# Reading a nanobody interface with a putative zinc ribbon protein

A single leucine, set in a helix of the target, touches three side chains of our starting nanobody. That target is a putative zinc ribbon domain-containing protein from Methanomicrobiaceae.

Target sequence: MNEQNEELFCQSCGIRIKSSDEQGTEKDGSKSPHYCSYCYMRGEFLQADITVNEMIELSAVKANKINVMPYDEAKKLNSVVIPGLKRWRE

Starting binder: QVQLVETGGGLVQAGGSLRLSCATSGFISLLSVMGWYRQAPGKERELVASISYVGITYYADSVKGRFTISRDNAKNTISLEMNSLKPDDTAVYYCNIFNMGLGIDQNWGQGTQVTVSS

A model of the two together, with the target as the first chain:
Amino acid sequence: MNEQNEELFCQSCGIRIKSSDEQGTEKDGSKSPHYCSYCYMRGEFLQADITVNEMIELSAVKANKINVMPYDEAKKLNSVVIPGLKRWRE
Amino acid sequence: QVQLVETGGGLVQAGGSLRLSCATSGFISLLSVMGWYRQAPGKERELVASISYVGITYYADSVKGRFTISRDNAKNTISLEMNSLKPDDTAVYYCNIFNMGLGIDQNWGQGTQVTVSS
Repeated sequence: MNEQNEELFCQSCGIRIKSSDEQGTEKDGSKSPHYCSYCYMRGEFLQADITVNEMIELSAVKANKINVMPYDEAKKLNSVVIPGLKRWRE
Repeated sequence: QVQLVETGGGLVQAGGSLRLSCATSGFISLLSVMGWYRQAPGKERELVASISYVGITYYADSVKGRFTISRDNAKNTISLEMNSLKPDDTAVYYCNIFNMGLGIDQNWGQGTQVTVSS
């Protein structure tokens, strides 16, 4: 089905979506073209009240916890990129 | 699948230089971070240097001023220039790609041995 699939990146948190199981879902159960299952299910964001700054910080905390990048550098990267994702653009 | 291939490891005398390269077959995006980790026997794997697609870099304090990470986005490669090598730099060096986000999305190379003799 998705053998020719290019990798998708969640337009809420930025995570790479590697398979249809990691895609979020719309209200009718169909796969979201934009969002991952960590962020979006059944037509709703799971962290519905979160601000863009809180998303920047959550992702940076996670990167630091798993020893990918220190918090300050991860926050700097997220601050450049996350506000441009579809969920957060005005 | 994303594959990462490291090259450039080897044996070198203290004070010498090596250049590691890592090529990836996967897609690299604005939220991708590629980097080098190392693990010496009996120690935990540690982040050495990383670089994002937009050019944000990080270096561990132990390698600042001696190591330089760079990328060639056209070839989907990163390099680690290692100068003024010390015996304490001896380790297996691993290339890694991580995609920022709320899930865990890391891919590792098999590693290349760097040995610095005194």

Every structure and binding outcome here is a computed prediction, and none comes from an experiment. Numbering runs sequentially along each chain, not by an antibody scheme. Each variant is made from, and compared with, the best design so far, called the reference.

## Y58Q

Should Y58Q bind worse than the reference?

Prediction: Yes, far worse. In CDR2, the binder's Tyr58 rests against target Pro70 and Glu73. With glutamine, no reliable binding arrangement emerges, suggesting that a flexible amide cannot replace a flat ring against proline.

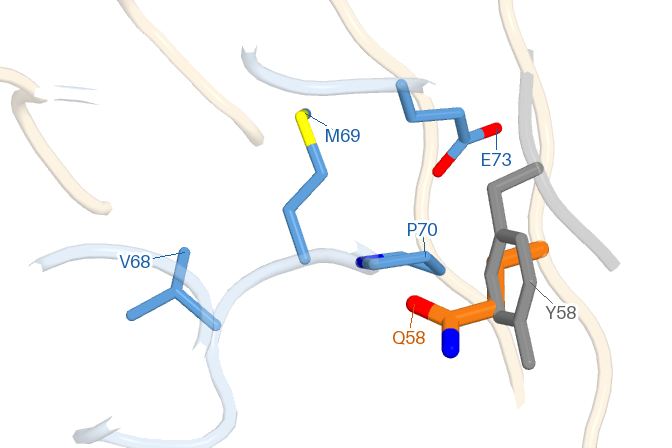
Y58Q near target Pro70 and Glu73, with the old side chain gray, the new orange and target residues blue. The close-ups each come from a single predicted structure, whose polar contacts are dashed; some don't hold up in repeat predictions, and the text doesn't count them.

## G101R

True or false: G101R changes binding very little.

Prediction: False; binding deteriorates sharply. The backbone of CDR3's Gly101 hydrogen-bonds to target Ser59, whereas the variant has no convincing placement. Arginine may be too bulky, or unable to adopt glycine's backbone shape.

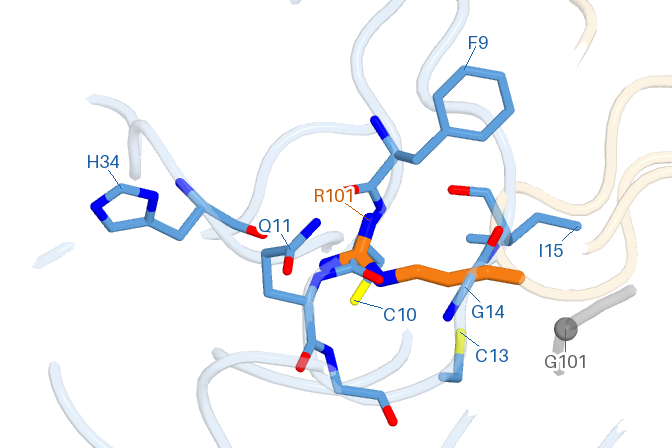
G101R laid onto the reference pose, near target Phe9, Cys13 and Ile15.

## I104G

What would you expect from I104G?

Prediction: Weaker binding, likely. Ile104 in CDR3 only grazes target Lys18 and Lys62, yet glycine leaves the complex uncertain. Those contacts explain little; perhaps the loop becomes too flexible.

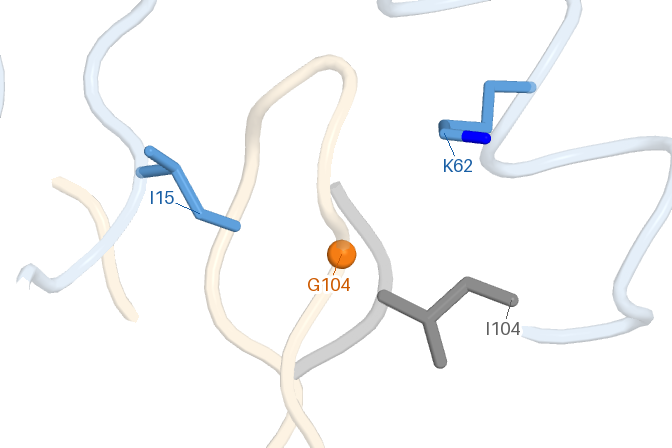
I104G laid onto the reference pose, near target Ile15 and Lys62.

## L31F

Is it true that L31F leaves binding unaffected?

Prediction: Yes, essentially. CDR1's Leu31 meets target Gly14 and Val81, and phenylalanine also reaches Leu85. Possibly offsetting this, binder Met100 and Asp105 lose their packing against target Ala74 and Arg16, respectively. Leucine stays.

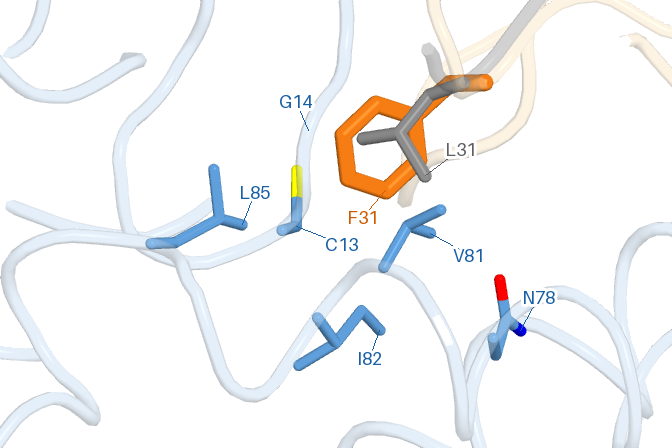
L31F beside target Gly14, Val81 and Leu85.

## L102F

What's the likely effect of L102F?

Prediction: A large loss in binding. Leu102 in CDR3 nestles against target Cys13 and Met55, while its backbone hydrogen-bonds to Lys62. The variant cannot be placed reliably. Phenylalanine is also hydrophobic, so shape is the probable obstacle.

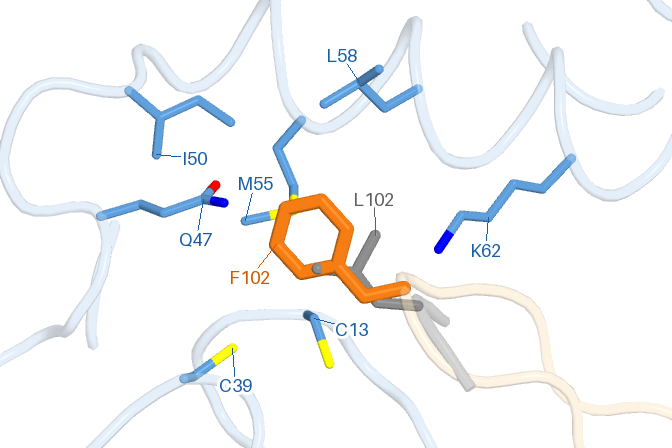
L102F among target Cys13, Met55 and Lys62.

## S52N

Is S52N the better binder here?

Prediction: No, much worse. CDR2's Ser52 lies against target Leu77, the helix leucine we began with. Asparagine yields no dependable complex, perhaps because its larger polar group crowds that nonpolar side chain.

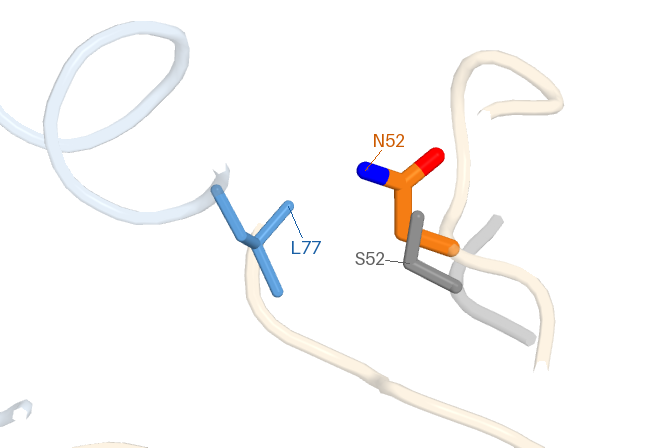
S52N beside target Leu77.

## L30Y

As we decide what to keep, should L30Y bind worse than the reference?

Prediction: No, about the same. Leucine and tyrosine at this CDR1 position both touch target Val81. The ring seems tolerated but finds no new partner, and it is not kept.

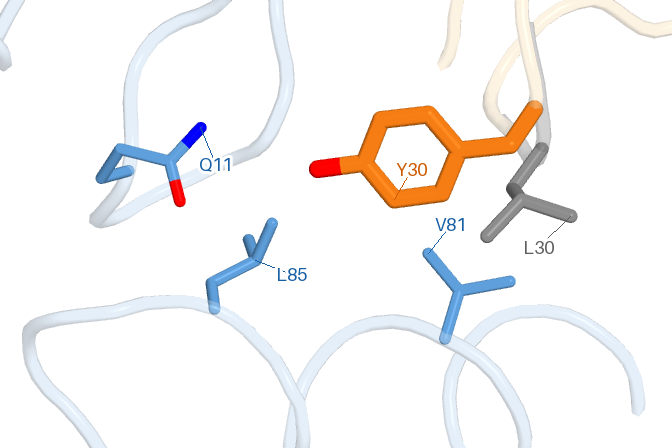
L30Y near target Gln11, Val81 and Leu85.

## L30I

True or false: L30I makes little difference to binding.

Prediction: False; binding deteriorates greatly. Where leucine contacts target Val81, isoleucine leaves the binder's placement unresolved. Since the larger tyrosine is tolerated, branching next to the backbone is a likelier cause than size.

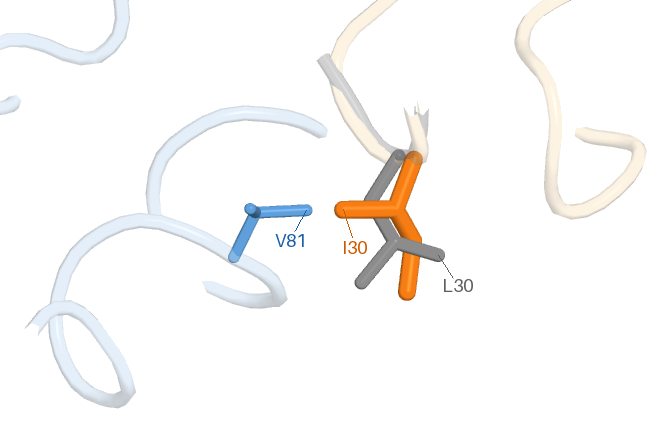
L30I laid onto the reference pose, beside target Val81.

## V54I

What would you expect if we applied V54I?

Prediction: Stronger binding, probably. Val54 in CDR2 merely brushes target Leu77. Isoleucine, one carbon larger, settles against both Leu77 and Val80, plausibly covering more of the hydrophobic helix face. Elsewhere, framework Leu47 gains contact with target Asn67, and binder Tyr58 loses target Glu73. This variant becomes the reference.

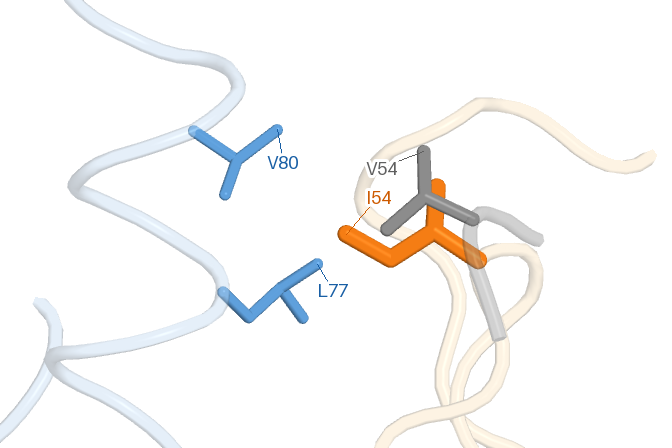
V54I beside target Leu77 and Val80.

## L102S

Would L102S leave binding unaffected?

Prediction: No, binding would drop steeply. Binder Leu102 now contacts target Cys13, Met55 and Leu58, retaining its backbone bond to Lys62. Serine gives no trustworthy arrangement. Together with L102F, this suggests a pocket suited to a medium-sized aliphatic group.

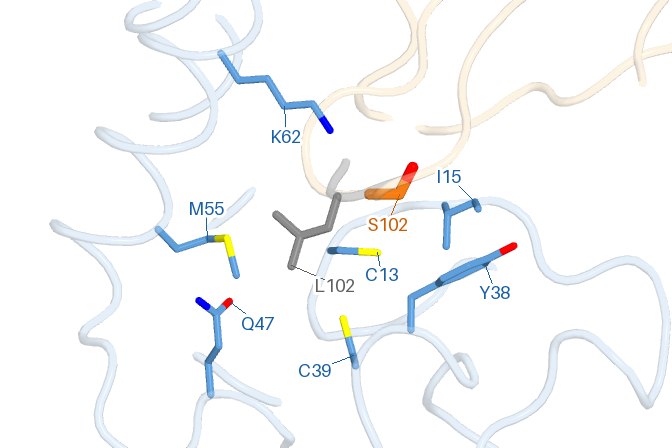
L102S among target Cys13, Met55 and Lys62.

## F98Y

What is F98Y likely to do?

Prediction: Likely a gain in binding. CDR3's Phe98 leans on target Ile66 and Val68; tyrosine holds both and adds Ala63. Its hydroxyl has no identified hydrogen bond to the target, so the benefit may lie in a snugger fit. F98Y joins V54I in the reference.

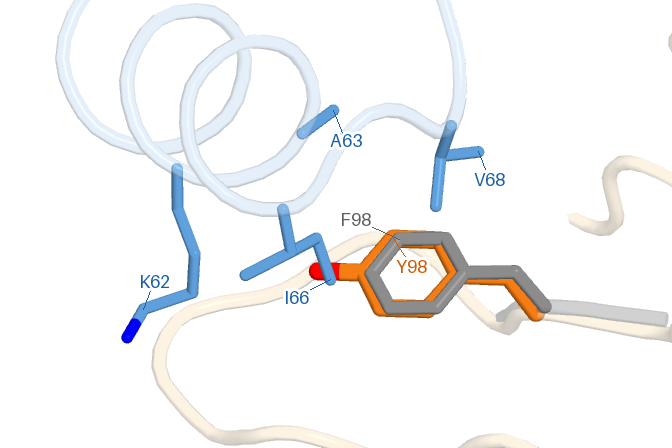
F98Y beside target Ala63, Ile66 and Val68.

## L31F with V54I/F98Y

Does L31F make the better binder in this background?

Prediction: No, a comparable one. Phenylalanine preserves contacts with target Gly14, Val81 and Ile82 but trades Leu77 for Leu85. Binder Leu102 gains target Ser59, while binder Tyr98 loses target Ala63. The exchanges appear to cancel, and leucine remains.

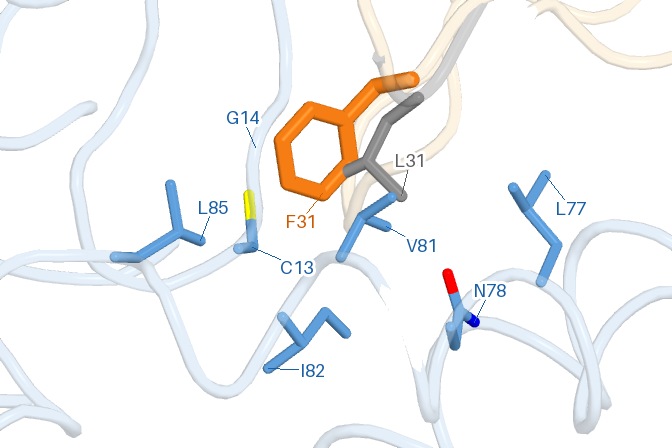
L31F among target Gly14, Leu77, Val81 and Leu85.

## I104V

Should I104V bind worse than the reference?

Prediction: No, about the same. Both side chains skim target Ile15 and Lys62, with a faint contact shifting from Ile66 to Tyr38. Unlike glycine, valine is branched and may still steady the loop. The reference is unchanged.

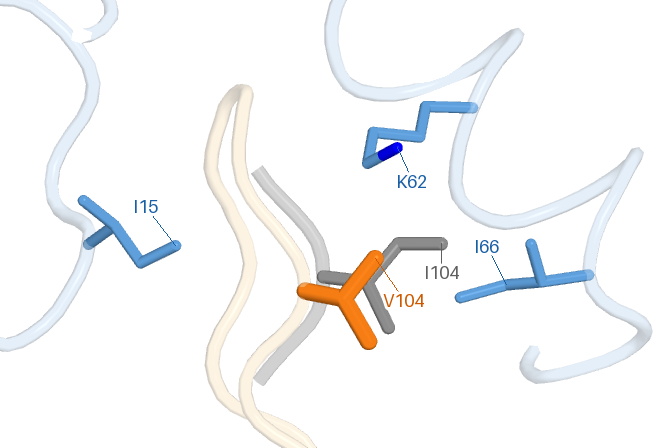
I104V near target Ile15, Lys62 and Ile66.

## M100S

True or false: M100S hardly alters binding.

Prediction: False; binding deteriorates severely. CDR3's Met100 reaches target Ala63, Ala74 and Leu77. Serine keeps the backbone bond to target Ile15 but exchanges that packing for hydrogen bonds to Ser59 and Asn78. Binder Leu31 and Asp105 also lose target Leu77 and Ile15, respectively. New polar bonds apparently cannot repay the lost hydrophobic contact.

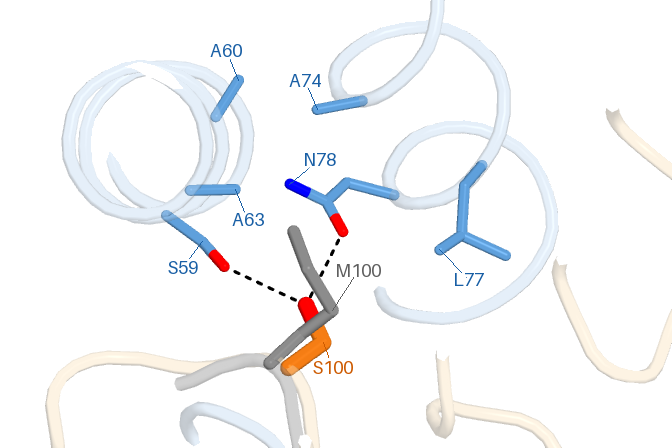
M100S among target Ser59, Ala63, Ala74, Leu77 and Asn78.

## I56L

What would you expect of I56L?

Prediction: Weaker binding, likely. Ile56 in CDR2 spans target Glu73, Lys76 and Leu77, whereas leucine reaches only the last two. Moving the branch point seems to spoil the fit along the helix.

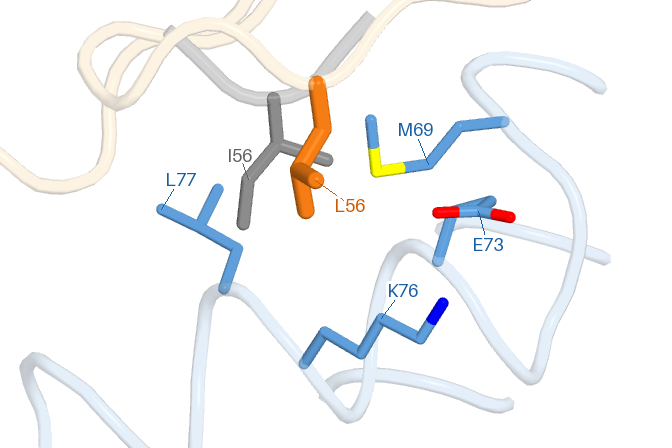
I56L beside target Glu73, Lys76 and Leu77.

## G103A

Is it true that G103A leaves binding as it is?

Prediction: No, binding would fall sharply. CDR3's Gly103 lightly touches target Ile15, Tyr38 and Lys62; alanine makes no lasting contact. Binder Ser29 and Leu31 lose target Phe9 and Gly14, and binder Leu102 loses its bond to target Lys62. Although binder Leu30 picks up Phe9 and Gly14, and binder Ile54 gains target Val81, the added methyl seems to force a poorer seating.

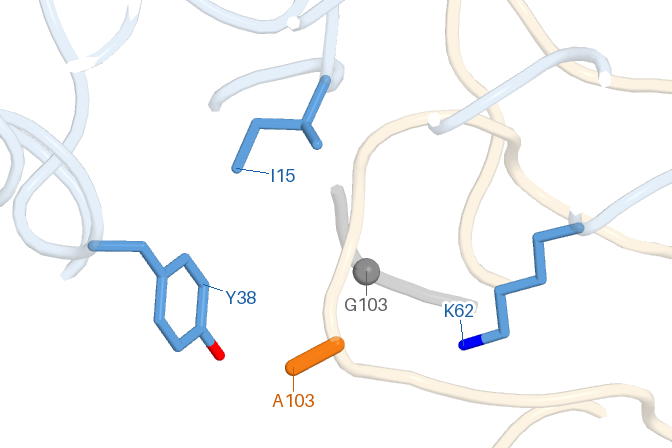
G103A near target Ile15, Tyr38 and Lys62.

## F27R

What's the likely effect of F27R?

Prediction: Likely a loss in binding. CDR1's Phe27, initially against target Glu7 and Phe9, has no persistent contact in the reference. Arginine touches target Glu7 and makes backbone hydrogen bonds with Glu7 and Arg16, while binder Tyr98 loses target Ala63. The contacts do not readily explain the decline.

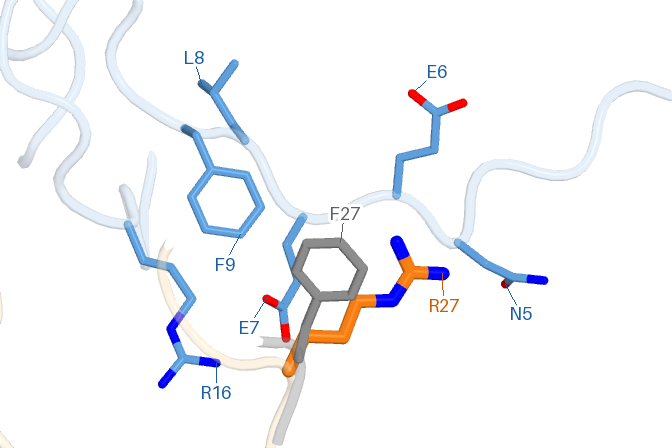
F27R near target Glu7, Phe9 and Arg16.

## V54I/F98Y and the target's preferences

The best design overall is V54I/F98Y, predicted to bind far better than the start, with moderate confidence in its modelled interface.

Final binder: QVQLVETGGGLVQAGGSLRLSCATSGFISLLSVMGWYRQAPGKERELVASISYIGITYYADSVKGRFTISRDNAKNTISLEMNSLKPDDTAVYYCNIYNMGLGIDQNWGQGTQVTVSS

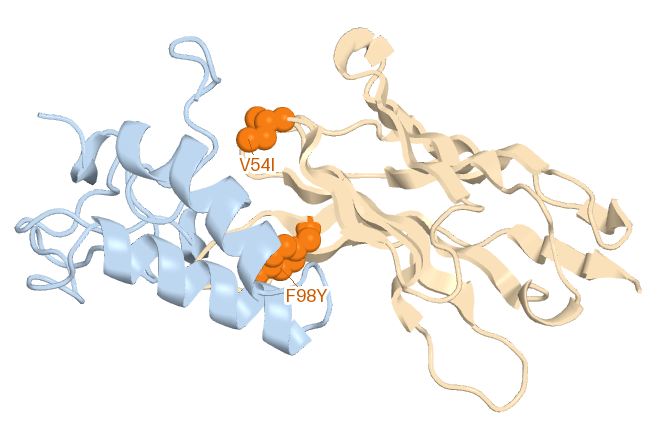
The final complex, target pale blue and binder pale orange, with the V54I/F98Y side chains as orange spheres.

The predictions favor closely fitted hydrophobic cover around target Leu77 and Val81. On the binder, that means isoleucine at 54 and 56, methionine at 100 and a small serine at 52. They also favor binder Tyr58 against target Pro70, binder Tyr98 against target Ala63, Ile66 and Val68, and binder Leu102 beside target Cys13 and Met55. Backbone hydrogen bonds from binder positions 100 to 102 accompany this packing, as do salt bridges from binder Asp105 to target Arg16 and Lys18, though no replacement tests that aspartate.

Binder positions 30, 31 and 104 tolerate tyrosine, phenylalanine and valine, respectively, without predicted gain. The predictions argue against enlarging Gly101, Gly103 or Ser52, placing glycine at 104 or arginine at 27, and giving Tyr58, Met100 or Leu102 smaller polar replacements. Even L30I, I56L and L102F are disfavored, suggesting that this target needs a matching shape as well as hydrophobicity.